Client: The target is an Smr domain-containing protein from Bacillota: MIEELDVHGLSVAEARSLIDKALKSLKKETCVLRIIHGYSHGDAIGKMVRSRYRKHPKIERVELSMNQGITDLIIRRIL
The starting nanobody is: EVQLLESGGGLVQPGGSLRLSCAASGFTFSKHAMSWVRQAPGKGPEWVSAINVLSTRTDYADSVKGRFTISRDNSKNTLYLQMNSLRAEDTAVYYCAKPGPNGFRTPAYRGQGTLVTVSS

Modelled complex:
């Protein structure tokens, strides 16, 4: 399932902390952690998300959306 | 499905105060930014205020800044708008809104609204 996390209006540090916390507490059925970060006031959170989570142990891949305000973190299967 | 139910509207004299509430369901309220939008009779929608998920940033339209305060209680899935020093031009239907992905001020969903009338 898709879990959404809206980080609009957060600092980059706040967004990072919140996403890290969400990854540690993922529900077992979650396949995608969708990060809603916006674009209209710059792309600092989007850039952080794309760079920090590409290599995260729980992340299979980072998917870009046609909507630049959304970045999807595809969750690696748990065996 | 997303459901937003506004309450607390009514008739109030200029200079008065009201507190609006919005009960949210159908989504994880604590993981989404929230906003208030209003629509005066015969006019288009106007963004009023927004709050992030941590309550560390609140934004207001210039027309309400210093008089209105947005807040949230994630344990009750409830958004609030404290409106002080009300003026006739604040007369509108007020809507609780879940912002869209493009920006803090862009509503994606809104409730049915609660009417605020400021009249002497």
């Amino acid at each position: 399932m898709i879990e959404e996390l809206d980080v609009h209006g957060l600092s980059v540090a706040e967004a990072r902390s919140l996403i890290d916390k969400a990854l540690k507490s993922l529900k077992k059925e979650t396949c995608v952690l969708r990060i809603i970060h916006g674009y209209s006031h710059g792309d600092a959170i989007g850039k952080m998300v794309r760079s920090r989570y590409r290599k995260h142990p729980k992340i299979e891949r980072v998917e870009l959306s046609m909507n630049q305000g959304i970045t999807d973190l595809i969750i690696r299967r748990i065996l | 499905e997303v459901q937003l139910l506004e309450s607390g509207g009514g008739l109030v004299q200029p200079g008065g105060s009201l507190r609006l509430s919005c009960a949210a369901s159908g989504f994880t309220f604590s993981k989404h930014a929230m906003s208030w939008v209003r629509q005066a009779p015969g006019k288009g929608p106007e963004w009023v205020s927004a709050i992030n998920v941590l309550s560390t940033r609140t934004d207001y339209a210039d027309s309400v800044k210093g008089r209105f305060t947005i807040s949230r209680d994630n344990s009750k899935n409830t958004l609030y708008l404290q409106m002080n020093s009300l003026r006739a031009e604040d007369t509108a239907v007020y809507y609780c809104a879940k912002p869209g992905p493009n920006g803090f001020r862009t509503p994606a969903y809104r409730g049915q609204g609660t009417l605020v009338t400021v009249s002497s």
Where do they meet?

Consultant: The nanobody's CDR1 lies along target strand residues E3 to D6. CDR2 covers target G9, L10 and helix residue E14, while CDR3 reaches target H8, the G38 to H41 loop, N67 and I70. Numbering is sequential along each chain, not an antibody scheme. All structures and outcomes here are computed predictions, with no binding measured. Each trial modifies the best design so far, called the template.

Client: What happens with K to G at position 98, P to A at 101 and F to N at 104?

Consultant: In CDR3, K98 grazes target E4, P101 contacts target H8, N67 and I70, and F104 rests against that same histidine. The variant ranks far lower and has no reliable placement on the target. Lost packing may contribute, but no single substitution can be blamed.

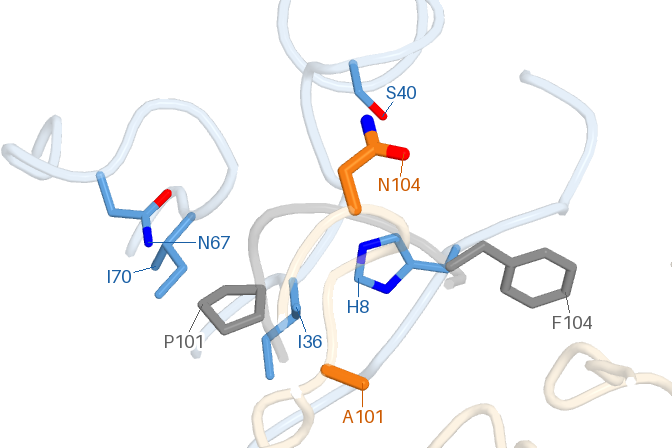
P to A at 101 and F to N at 104, overlaid on the template's pose near target H8 and I70, with old side chains gray, new ones orange and target residues blue. Throughout, dashed lines are the polar contacts of just the one model drawn; the discussion ignores those that don't recur across predictions.

Client: And N to I at position 52?

Consultant: N52, in CDR2, lies against target G9 and L10 and hydrogen bonds to the glycine's backbone. Isoleucine is predicted to be very damaging. No dependable complex emerges, perhaps because a branched side chain fits poorly against this loop.

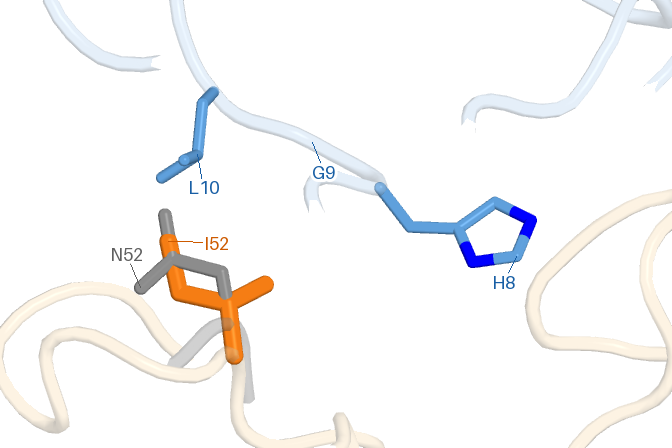
N to I at 52, beside target H8, G9 and L10.

Client: What about P to S at position 101?

Consultant: P101 touches target N67 and I70, and its backbone hydrogen bonds to target H8. Serine is predicted to be tolerated, leaving the template unchanged. It still meets I70 and hydrogen bonds to N67, which may offset losing the H8 bond.

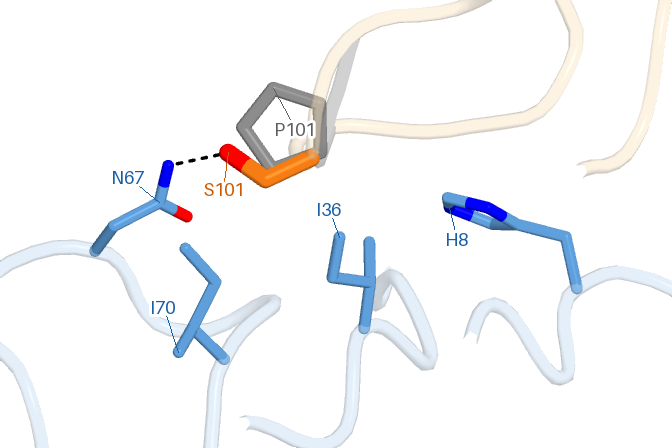
P to S at 101, with target H8, N67 and I70.

Client: Suppose we combine K to N at position 31, L to G at 54 and G to L at 100?

Consultant: K31 forms a salt bridge with target E3, touches target L5 and pairs backbones with target D6. L54 covers target L10 and E14, and G100 skims target H8. This trial ranks far lower, with no trustworthy pose to show which substitution matters.

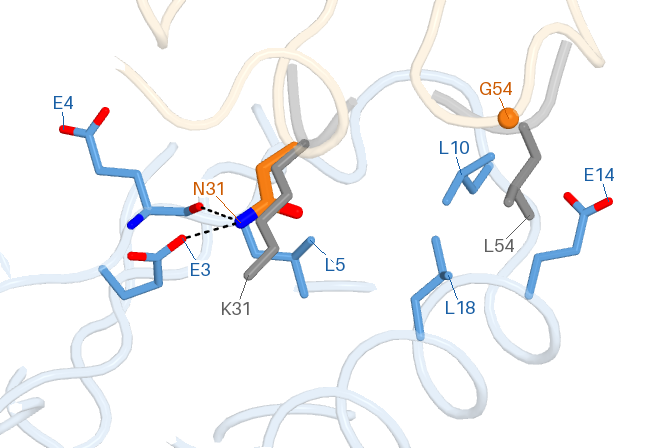
K to N at 31 and L to G at 54, near target E3, L5, L10 and E14.

Client: How does G to S at position 103 fare?

Consultant: G103, in CDR3, only brushes target H8 and S40. Serine ranks higher and enters the template. It adds a faint contact with target H41, too little to explain the gain, though replacing glycine may steady the binder's loop.

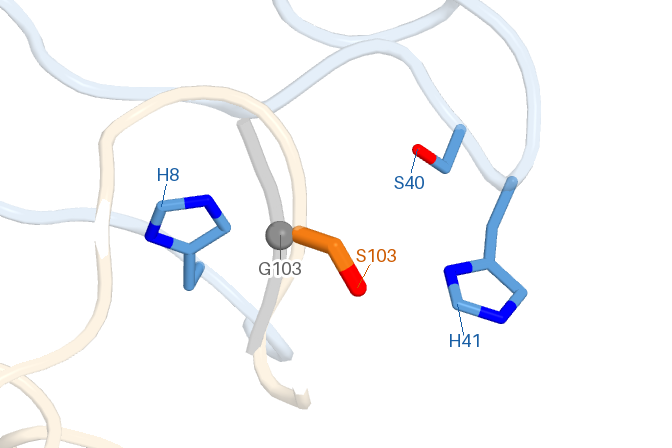
G to S at 103, near target H8, S40 and H41.

Client: And N to E at position 102?

Consultant: N102 makes backbone hydrogen bonds with target Y39 and S40. The ranking is about level, so the template keeps asparagine. Glutamate leans on Y39 but loses one bond to S40, plausibly an even trade.

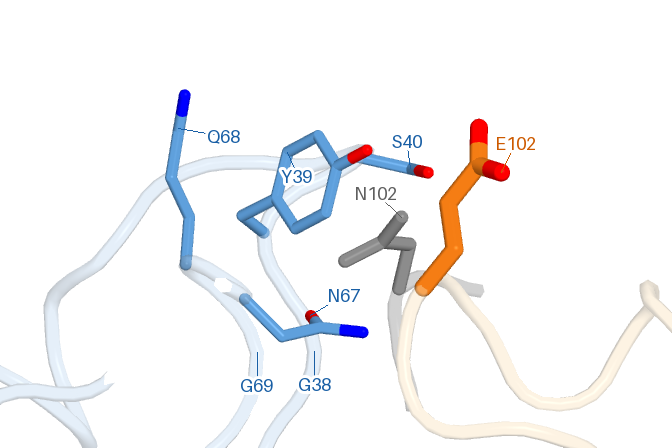
N to E at 102, beside target Y39 and S40.

Client: What does P to V at position 101 do?

Consultant: Here P101 touches target N67 and I70, with backbone bonds to target H8 and G38. Valine is predicted to be tolerated but is not carried forward. It keeps those contacts and adds target I36 and G69, so extra packing here seems to bring little.

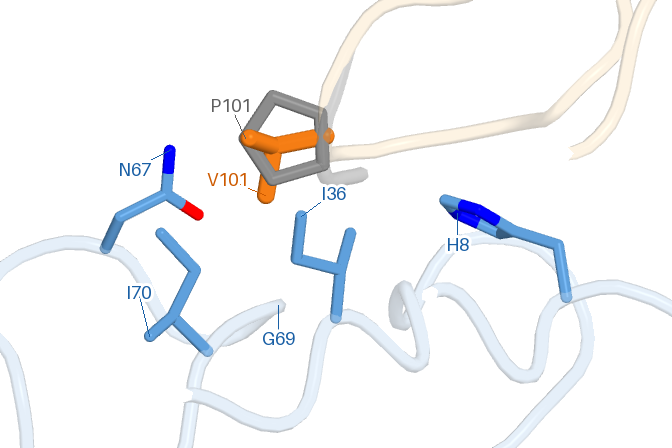
P to V at 101, among target I36, N67, G69 and I70.

Client: What about S to E at position 103?

Consultant: S103 lightly touches target H8, S40 and H41. Glutamate ranks lower, so serine stays. Only a glancing contact with S40 remains, suggesting that a long, charged side chain suits this spot less than a small polar one.

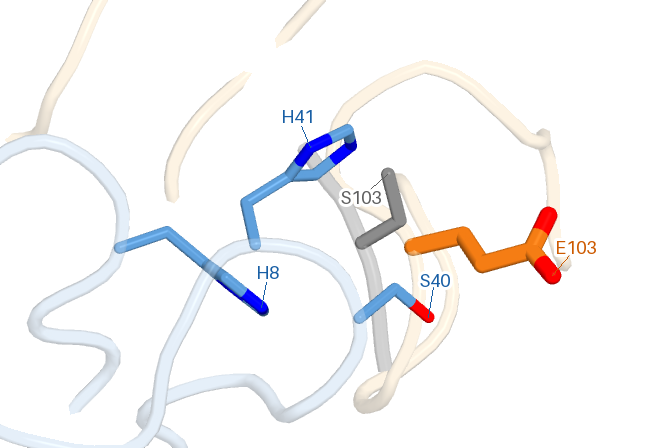
S to E at 103, with target H8, S40 and H41.

Client: And N to F at position 52?

Consultant: N52 still touches target G9 and L10, bonding to the G9 backbone. Phenylalanine is predicted to be advantageous and joins the template. It lies against target H8 and G9, where a flat ring may fit better than branched isoleucine. Elsewhere, binder L54 reaches target L18, and binder R57 gains target L10 and a salt bridge to target E14. Binder K31 lets go of target E3 and L5, and binder V53 of target L10, so the gain may reflect a broader shift.

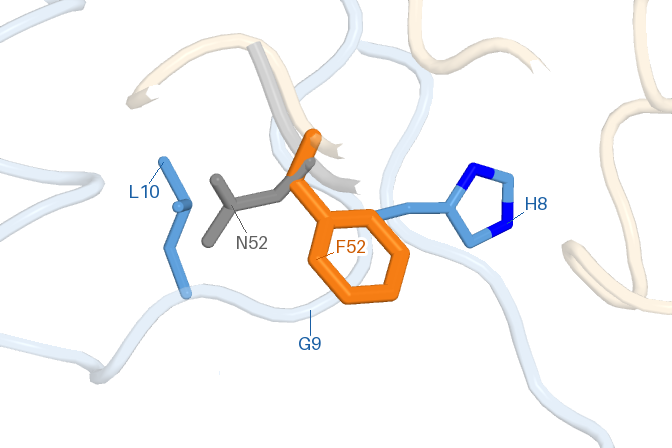
N to F at 52, beside target H8, G9 and L10.

Client: What comes of L to Y at position 54, N to I at 102 and S to Y at 103?

Consultant: L54 covers target L10, E14 and L18. N102 hydrogen bonds to target Y39, S40 and G69, and S103 now bonds to target H41. Together the substitutions are predicted to be severely damaging. Added bulk could be responsible, but there is no reliable pose to check.

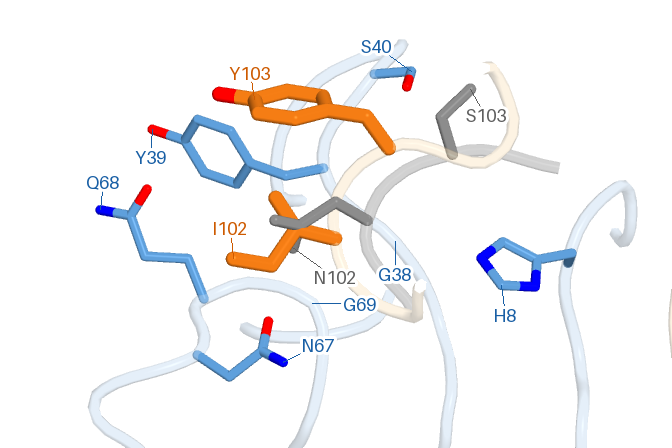
N to I at 102 and S to Y at 103, near target H8, Y39 and S40.

Client: How about K to R at position 31?

Consultant: K31 now holds only its backbone pairing with target D6. Arginine ranks about the same, and the template stands. It regains the salt bridge to target E3 and contact with target L5, so plausible new contacts need not improve a design.

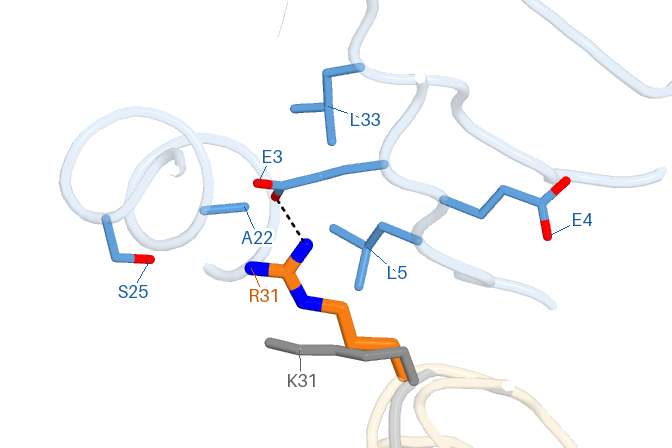
K to R at 31, with target E3 and L5.

Client: And P to V at position 99?

Consultant: P99, in CDR3, has no consistent contact with the target. Valine is predicted to be damaging. It merely grazes target D6 and H8, which explains little. Proline's rigidity may help shape the binder's loop.

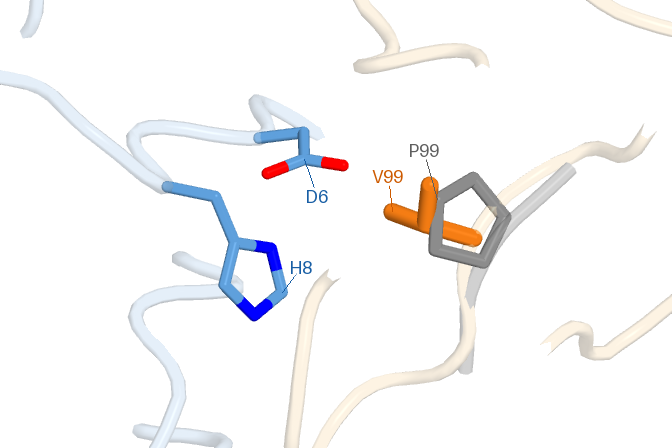
P to V at 99, near target D6 and H8.

Client: What of F to L at position 52, V to R at 53 and P to I at 101?

Consultant: F52 rests on target H8 and G9, V53 on target D6, and P101 contacts target H8, G38, N67 and I70. The combination ranks far lower and cannot be placed with confidence. Losing the ring may matter, but the effects cannot be separated.

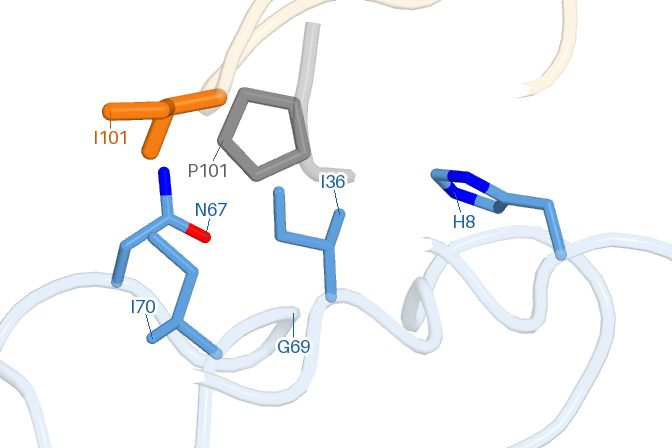
P to I at 101, overlaid on the template's pose near target H8, N67 and I70.

Client: What happens with R to N at position 57?

Consultant: R57, in CDR2, touches target L10 and forms a salt bridge with target E14. Asparagine ranks lower. It keeps L10 and hydrogen bonds to E14 and the target G9 backbone, but these neutral bonds apparently do not replace the charge pair.

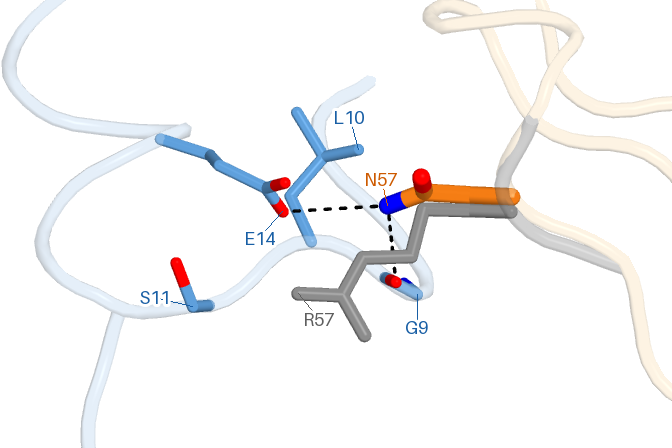
R to N at 57, beside target G9, L10 and E14.

Client: And K to R at position 31, G to A at 100 and N to E at 102?

Consultant: K31 pairs with target D6, G100 skims target H8, and N102 bonds to target Y39, S40 and G69. This variant ranks higher and becomes the template. R31 adds target E3 and L5, while A100 still only skims H8. E102 trades the G69 bond for one to target N67 and leans on Y39. Binder F104 and R105 lose contact with target H41. Arginine and glutamate each make little difference alone, and alanine is never isolated, so the credit belongs to the set.

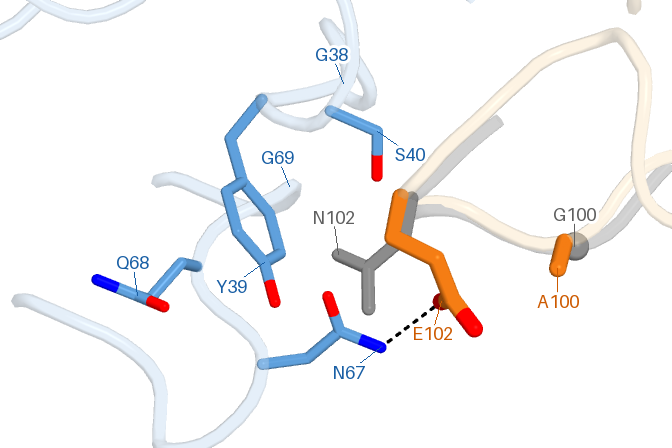
N to E at 102 and G to A at 100, with target Y39, S40 and N67.

Client: How does P to Y at position 101 fare?

Consultant: P101 touches target N67, G69 and I70, with backbone bonds to target H8 and G38. Tyrosine is predicted to be tolerated, and the template keeps proline. The backbone bonds persist, while tyrosine reaches target I36 and hydrogen bonds to target E4 and R34. Binder H32 loses its own bond to E4, possibly cancelling any benefit.

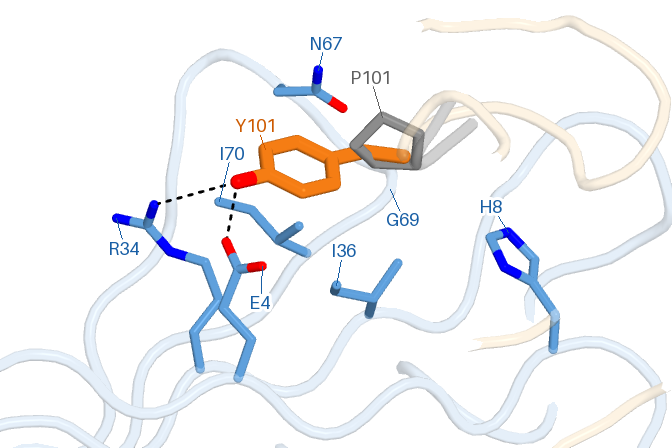
P to Y at 101, among target E4, R34, I36 and I70.

Client: What about R to Y at position 31, H to N at 32 and F to L at 104?

Consultant: R31 engages target E3, L5 and D6, H32 meets target E4 and D6, and F104 rests on target H8. The trio is predicted to be strongly damaging. Y31 lies along the strand without the salt bridge, N32 hardly reaches it, and L104 still touches H8. Despite new bonds elsewhere, binder A33 loses its backbone bond to D6, and binder E102 its backbone pairing with target Y39 and S40. Those losses may explain the drop, though no one substitution is singled out.

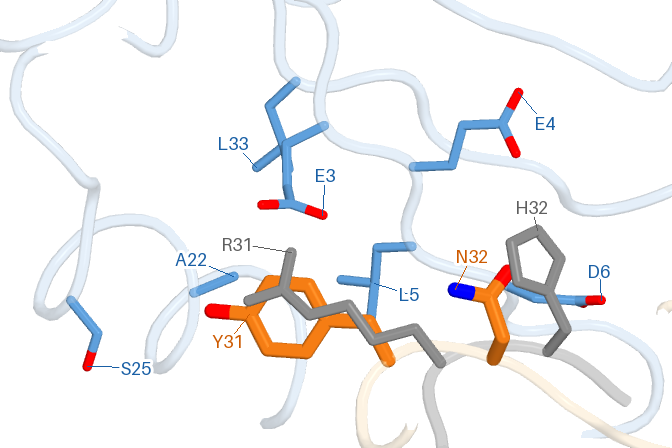
R to Y at 31 and H to N at 32, along target E3 to D6.

Client: Which design is best overall?

Consultant: The one carrying R31, F52, A100, E102 and S103. It ranks far higher than the start, and its interface is confidently predicted.
Its sequence is: EVQLLESGGGLVQPGGSLRLSCAASGFTFSRHAMSWVRQAPGKGPEWVSAIFVLSTRTDYADSVKGRFTISRDNSKNTLYLQMNSLRAEDTAVYYCAKPAPESFRTPAYRGQGTLVTVSS

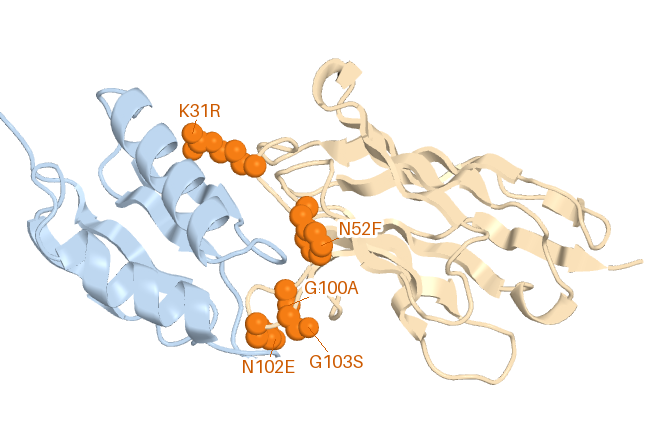
The whole final complex, with the target pale blue, the binder pale orange and side chains that differ from the start as orange spheres.

Client: So what does this target want from a binder?

Consultant: The predictions favor backbone hydrogen bonds at two places: binder positions 31 and 33 with target D6, and binder 101 and 102 with target H8 and G38 to S40. In CDR2, they favor an aromatic ring at 52 against target H8 and G9, and a positive charge at 57 facing target E14. In CDR3, they favor proline at 99 and a small polar residue at 103, whereas 101 accepts proline, serine, valine or tyrosine. Binder R31, A100 and E102 help as a group.

Avoid isoleucine at binder position 52, asparagine at 57, valine at 99 and glutamate at 103. Binder H32, L54 and F104 also look worth keeping, although that evidence comes only from combined substitutions.